A nanobody against Staphylothermus marinus cytidylate kinase

A tryptophan, the only one in the target sequence, marked our site on cytidylate kinase from Staphylothermus marinus. Around it lay isoleucines, tyrosines, a polar loop and a helix bearing charged side chains.

The target sequence was: MVVIVISGPPGGGKTTQARRVAEYFSLRYYSAGMIFREIARSRGLSLEELSIIAANDPSIDIEIDKRTYEEALKGNVVLDGHLTAWIVSNIADIKIYVTAPLHIRIKRIAERDNIDLNKAMHETIIREYVQKKRFMEYYGIDIDDLSIFDLVINTEKLSVEKTFNIIREFIEKFLKE

The starting nanobody was: EVQLVESGGGLVQPGGSLRLSCAASGFISSFYDMAWYRQAPGKGRELVAGILNGLIDYYADSVKGRFTISRDNAKNTLYLQMNSLRPEDTAVYYCAALKSPYSRRRLEYDYWGQGTLVTVSS

Predicted starting complex, target first:
């Protein structure tokens, strides 16, 4: 029963890698977005309605973390989430952090979301600051401390394929040991 | 010095209930994670339920809906309410605590109790 967690900040490339890892190793794939959709469905709400509620109610974030932990306990899963590795650190077998320099991540986010670069910069910096503060307040966790991760990879100079090959080989060697 | 002491185990019939307690002696500080594990004869130790930093209660699928974990910070005591007990719940139940989120291995809890036996039999 293997639990692989792929975490990292927005724009770092984690989701692409998490999906490929899940497919390659024939594991379930679960992400924070999927949990958010499940919560909306269970409450009879649209994604927009739940987003408005979540902006003003920290219990939504806590419920996502709870459901994420429960999915990890079922095993045979790749979990995809920015901060997920800290939530499930005591039950995950392999914890991988996929990142890129902030300026690269901002450029990728602006292109992905088709928004102005300066707007992407301001929103990203504020969002990451708020997330860091929240994690310290809720869990006493410093998300800048990457010491829990078994592999940290910077995707700035790597293609999607090269990044996947590195991650795959790491997982294969880790599981063989 | 920290010690975890479990109590509340015993013999109960199928469908019955028990409440386990785990008293933490010698400190008041919160742990990152407190959990109940169990070990049936001839089997490995398995998670039953836990509380991440007092905010997130989580459960193994086999006990979800039947067991409830809670913590009383004033008494520094962890509880496990076990309802609708089944013969397969028979095990030694252990309390465990982890002070730091920086554990890198499963079952590397900083503190473990000595266990309390739960037997579910007619």
């Amino acid at each position: 029963m293997v639990v692989i967690v792929i975490s990292g900040p927005p724009g770092g490339g984690k989701t692409t890698q998490a999906r490929r890892v899940a497919e390659y190793f024939s594991l379930r794939y679960y992400s924070a977005g999927m949990i958010f959709r499940e919560i909306a469905r269970s409450r009879g709400l649209s994604l927009e309605e739940l987003s408005i509620i979540a902006a003003n109610d920290p219990s939504i974030d806590i419920e996502i973390d709870k459901r994420t932990y429960e999915e990890a306990l079922k095993g045979n899963v790749v979990l995809d989430g920015h901060l997920t590795a800290w939530i499930v650190s005591n039950i995950a077998d392999i914890k991988i952090y996929v990142t890129a320099p902030l300026h690269i991540r901002i450029k990728r986010i602006a292109e992905r979301d088709n928004i102005d670069l300066n707007k992407a910069m301001h929103e990203t910096i504020i969002r990451e600051y708020v997330q860091k503060k929240r994690f310290m307040e809720y869990y006493g966790i410093d998300i800048d401390d990457l010491s829990i991760f078994d592999l940290v990879i910077n995707t700035e100079k790597l293609s999607v394929e090269k990044t996947f090959n590195i991650i795959r080989e790491f997982i294969e060697k880790f599981l063989k040991e | 010095e920290v010690q975890l002491v479990e109590s509340g185990g015993g013999l109960v019939q199928p469908g019955g209930s028990l409440r386990l307690s785990c008293a933490a002696s010698g400190f008041i500080s919160s742990f990152y994670d407190m959990a109940w594990y169990r070990q049936a004869p001839g089997k490995g130790r398995e998670l039953v339920a836990g509380i991440l930093n007092g905010l997130i209660d989580y459960y193994a699928d086999s006990v979800k809906g039947r067991f409830t974990i809670s913590r009383d910070n004033a008494k520094n005591t962890l509880y496990l309410q076990m309802n609708s007990l089944r013969p397969e719940d028979t095990a030694v139940y252990y309390c465990a605590a982890l002070k730091s989120p920086y554990s890198r291995r499963r079952l590397e809890y900083d503190y473990w109790g000595q266990g309390t036996l739960v037997t579910v039999s007619s």

All structures and outcomes here were computed, so take them as likely but unverified predictions.

That tryptophan was W86. At the outset, the binder's CDR1 reached its backbone and the nearby N90. CDR2 lay against target K66, Y69, Y138 and Y139, while CDR3 met the target loops around I91 and I148. Each step added mutations to the best design so far, which I will call the reference.

Step 1. With N53G/D57T/Y102L, predicted binding came out weaker than for the reference. In CDR2, N53 had hydrogen-bonded to the backbone of target Y138, and D57 had formed a salt bridge with target K66. In CDR3, Y102 had rested on target D145 and I148. The variant could not be placed reliably, so the loss could not be traced to any one change, and the starting design stayed.

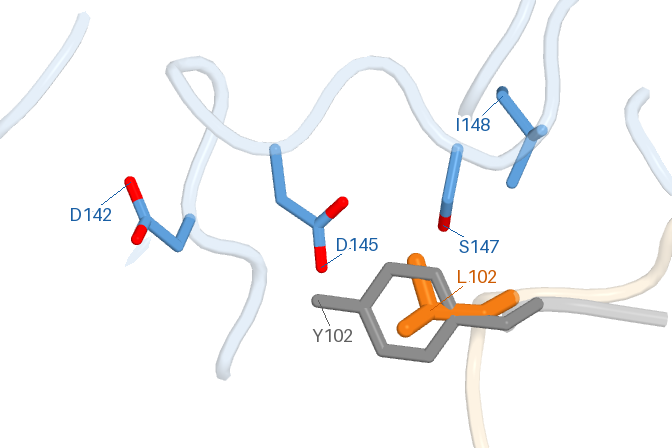
Binder mutation Y102L is shown near target D145, S147 and I148, with the old side chain gray, the new one orange and target residues blue. Here and below, any dashes link polar atoms that lie close in one sampled model; some don't hold up in repeat predictions, and the text doesn't count them.

Step 2. N53F/L98A/Y102F was predicted to be favorable for binding, and it became the reference. Binder F53 gave up the hydrogen bond and lay against target I87, Y139 and I141, while binder F102 met target W86, I141 and I148. Shortening CDR3 residue 98 removed only a glancing contact with target N90. Covering this nonpolar patch with phenyl rings plausibly outweighed the hydrogen bonds lost here and at binder Y58 and Y109, though no mutation was tested alone.

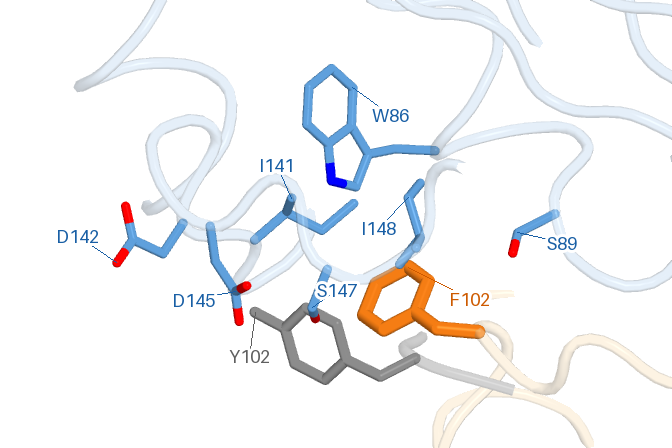
Binder mutation Y102F is shown with target W86, S89, I141 and I148.

Step 3. For the D33L/P101H/R106W variant, the modelled interface bound far worse, and the reference stood. Binder D33 had hydrogen-bonded to target N90, and the backbone of binder P101 to target S89. In CDR3, R106 had bonded to the backbone of target I91 and paired with target D93. Tryptophan cannot supply that positive charge, which may have mattered, but there was no dependable pose to check.

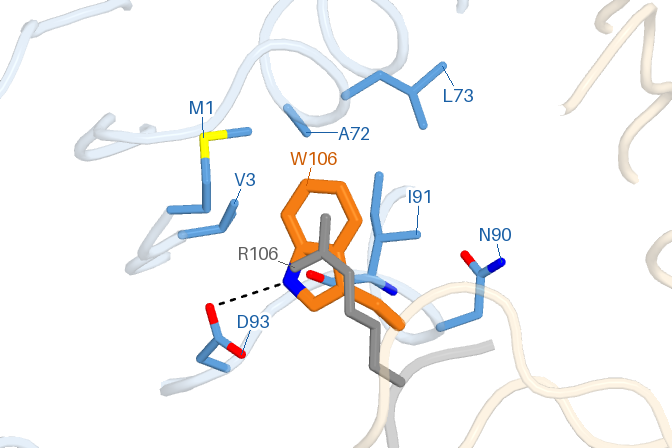
Binder mutation R106W is shown with target N90, I91 and D93.

Step 4. The computed binding call for F53W/D57Y was a large loss, so neither mutation was kept. The bigger indole may have overfilled the space that binder F53 occupied among target I87, Y139 and I141, and tyrosine at binder 57 removed the charge facing target K66. With the variant's placement uncertain, both explanations remained inferences.

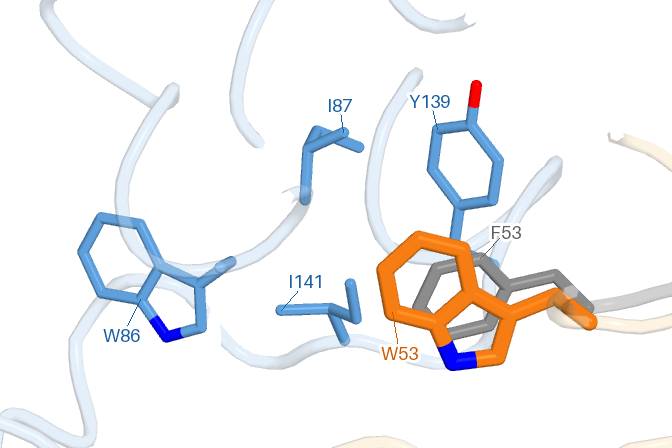
Binder mutation F53W is shown among target W86, I87, Y139 and I141.

Step 5. The Y32R/L55I mutations greatly boosted predicted affinity and were carried forward. In CDR1, Y32 had by now no lasting contact, whereas R32 hydrogen-bonded to the backbone of target Y139 and G140. Arginine's long reach and many donors suit exposed carbonyls. In CDR2, residue 55 went from touching target Y138 and Y139 to touching I62 and Y139, and its neighbor I56 regained target D65. Either mutation, or both, could have driven the gain.

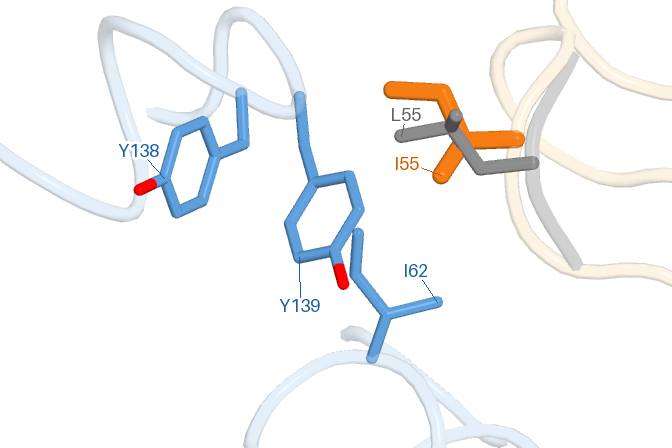
Binder mutation L55I is shown with target I62, Y138 and Y139.

Step 6. With D33L/G54R/K99R, predicted binding came out about equal to the reference, which was retained. At binder 33, a hydrogen bond to target N90 gave way to simple packing on the same residue. Neither new arginine, in CDR2 or CDR3, found a steady partner. Target I87 traded binder I56 for L52 and F53, while binder Y58 left target L73, so gains and losses perhaps cancelled.

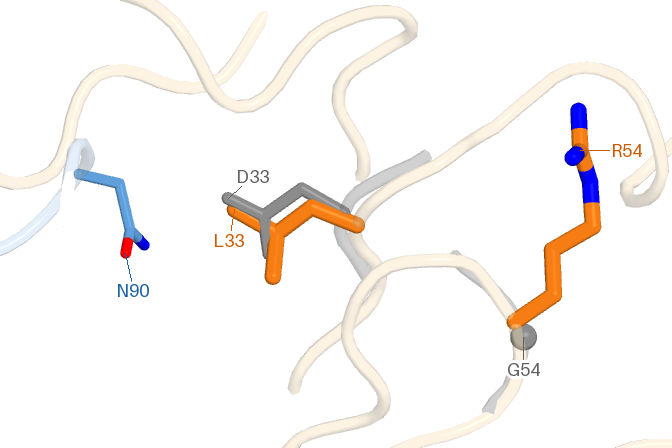
Binder mutations D33L/G54R are shown with target N90.

Step 7. D33L/G54R was computed to be unfavorable for binding and was set aside. Again binder L33 leaned on target N90 in place of the hydrogen bond, and binder R54 held nothing on the target. Only K99R separated this variant from the previous one, so it seemed helpful in that background, although no direct contact explained why.

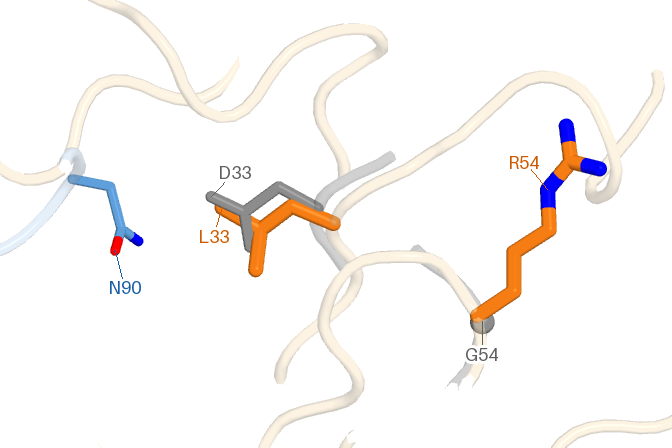
Target N90 is drawn alongside binder mutations D33L/G54R.

Step 8. For the D33L/M34I/L107G variant, the modelled interface bound better, making it the new reference. Binder L33 rested on target N90, while its CDR1 neighbor at 34 had no steady target contact before or after. In CDR3, residue 107 lost its backbone-to-backbone hydrogen bond with target N90, and binder R106 acquired one. Glycine's flexibility may have let the loop resettle. Binder L52 also gained target I87, and the backbone of binder Y59 bonded to target E70. The credit belonged to the combination.

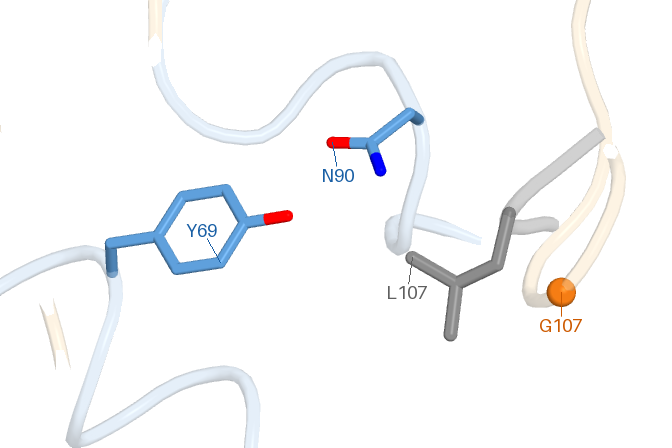
Binder mutation L107G is shown with target Y69 and N90.

Step 9. The predicted binding call for F53L/I55G was a large loss, and the reference held. Binder L53 kept target Y139 but no longer reached I141, and binder G55 had no side chain to cover target I62, Y138 and Y139. The nanobody shifted, with its L52 moving from target I87 to D65 and K66. Removing so much nonpolar bulk probably unseated CDR2.

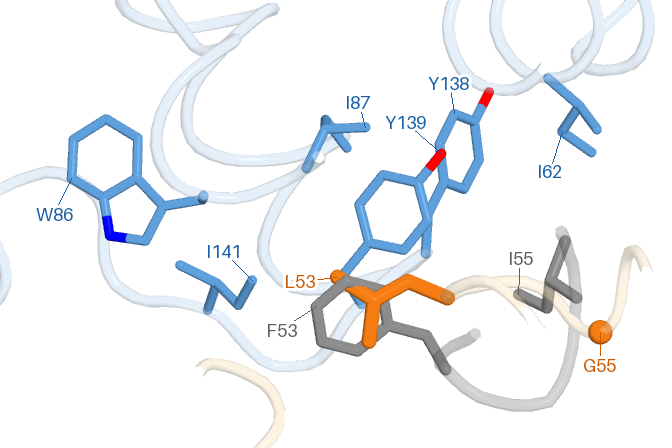
Binder mutations F53L/I55G are shown with target I62, Y138, Y139 and I141.

Step 10. The L33D/I34L/K99R mutations compromised predicted affinity and were dropped. Binder D33 recovered its hydrogen bond to target N90, while binder residues 34 and 99 still lacked steady contacts. Elsewhere, binder L52, I55 and Y59 lost target I87, Y138 and E70, respectively. The cost may thus have been indirect, and K99R did not offset it here.

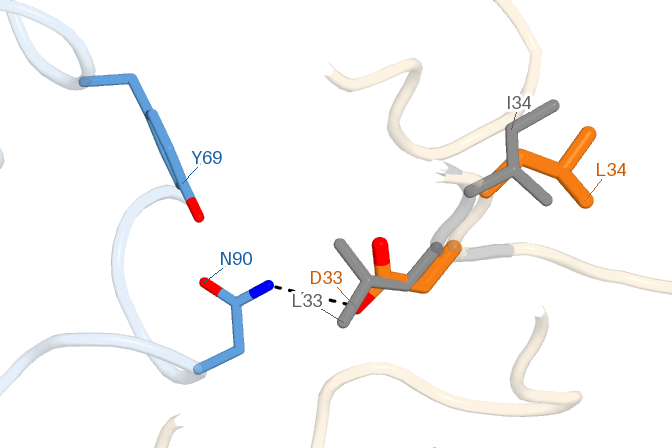
Binder mutations L33D/I34L are shown with target Y69 and N90.

Step 11. With D57T/A98S, computed binding came out slightly weaker, leaving the reference in place. Binder T57 still reached target K66, but through a backbone hydrogen bond instead of a salt bridge. Binder S98, like the alanine, did not engage the target, although binder P101 and R106 lost contacts with target N90. Either the missing charge or a loosened CDR3 could have explained the small decline.

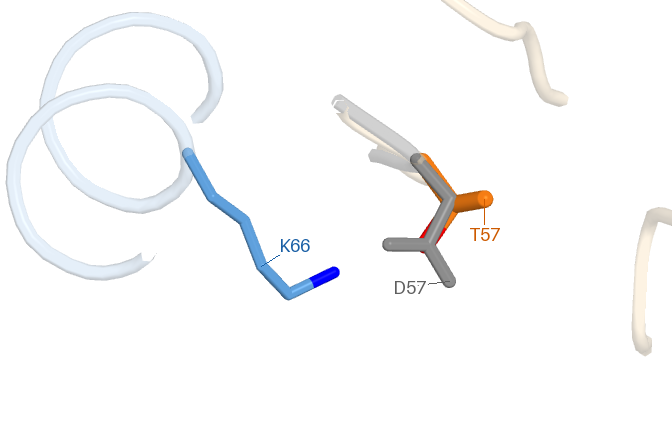
Binder mutation D57T is shown with target K66.

Step 12. F53I/Y59K was predicted to be strongly unfavorable for binding and was not kept. Like leucine before it, isoleucine at binder 53 touched target Y139 but missed I141. Binder K59 lost the backbone hydrogen bond to target E70 and only grazed E70 and L73. The repeated loss of I141 suggested that position 53 needed a phenyl ring's reach, though a second mutation was present each time.

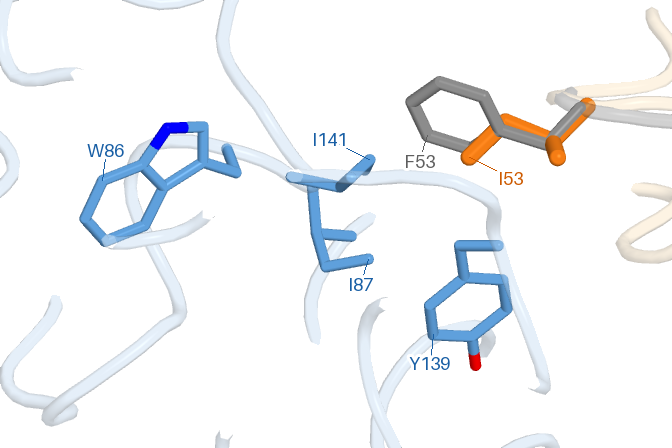
Binder mutation F53I is shown among target W86, I87, Y139 and I141.

Step 13. For the I55F/R106L variant, the modelled interface bound far worse, so the reference remained. Binder I55 had fitted against target I62, Y138 and Y139, where phenylalanine may have been too bulky. Binder R106 had engaged target N90, I91 and D93, and a leucine side chain offers neither charge nor hydrogen bonds. No trustworthy pose emerged to distinguish these possibilities.

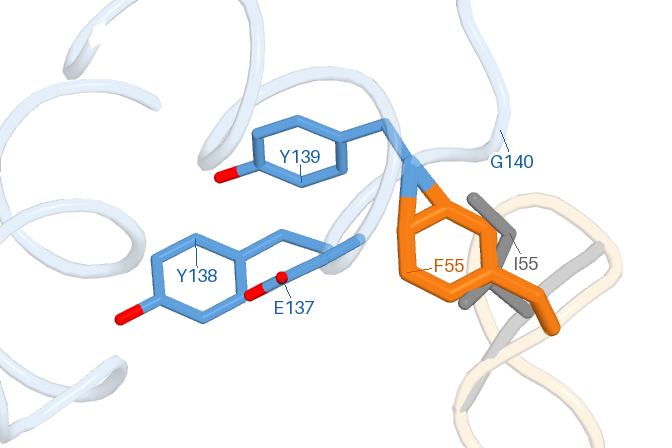
Binder mutation I55F is shown near target E137, Y138, Y139 and G140, with the old binder laid onto the new pose.

Step 14. The computed binding call for L52F/P101R/F102I was a large loss, and the variant was discarded. Binder L52 had sat against target Y69 and I87, binder P101 against target N90, and binder F102 against target W86, S89, I141 and I148. The new contacts were too uncertain to read. Crowding at 52, loss of proline's rigidity and removal of the ring at 102 were all plausible causes.

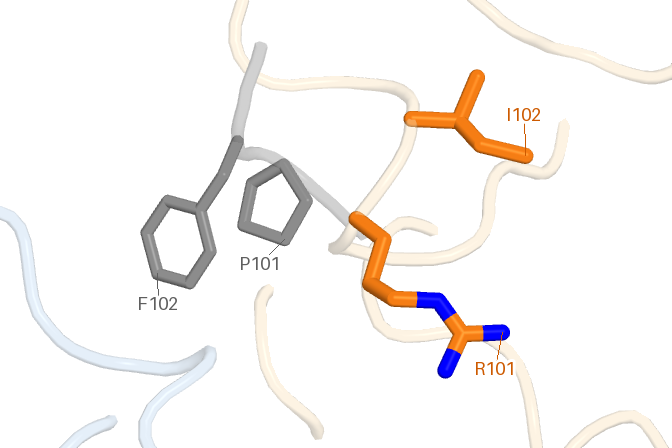
Binder mutations P101R/F102I are shown with the old binder laid onto the new pose and no target residue close enough to draw.

The best design overall came from step 8 and carried Y32R/D33L/M34I/N53F/L55I/L98A/Y102F/L107G. It was predicted to bind far better than the start, with a confidently modelled interface.

Its sequence was: EVQLVESGGGLVQPGGSLRLSCAASGFISSFRLIAWYRQAPGKGRELVAGILFGIIDYYADSVKGRFTISRDNAKNTLYLQMNSLRPEDTAVYYCAAAKSPFSRRRGEYDYWGQGTLVTVSS

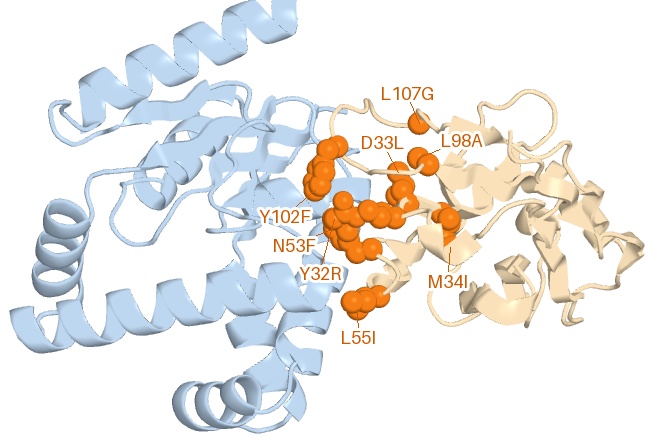
The final complex is shown with the target pale blue, the binder pale orange and the side chains that differ from the start as orange spheres.

So what did this target want? Since mutations came in groups, the preferences at single positions were inferences. The predictions favored phenylalanines at binder 53 and 102 over the patch formed by target W86, Y139, I141 and I148, with aliphatic binder L52, I55 and I56 extending the nonpolar contact. Around this core they favored binder R32 toward the backbone of target Y139, and matched charges: binder D57, K64 and R106 opposite target K66, E70 and D93, respectively. Near target N90 they favored keeping binder P101, while binder L33 was part of a gain only alongside I34 and G107.

The predictions argued against combinations that shrank or enlarged binder 53, put glycine or phenylalanine at 55, made 102 aliphatic, or removed the charge from 57 or 106.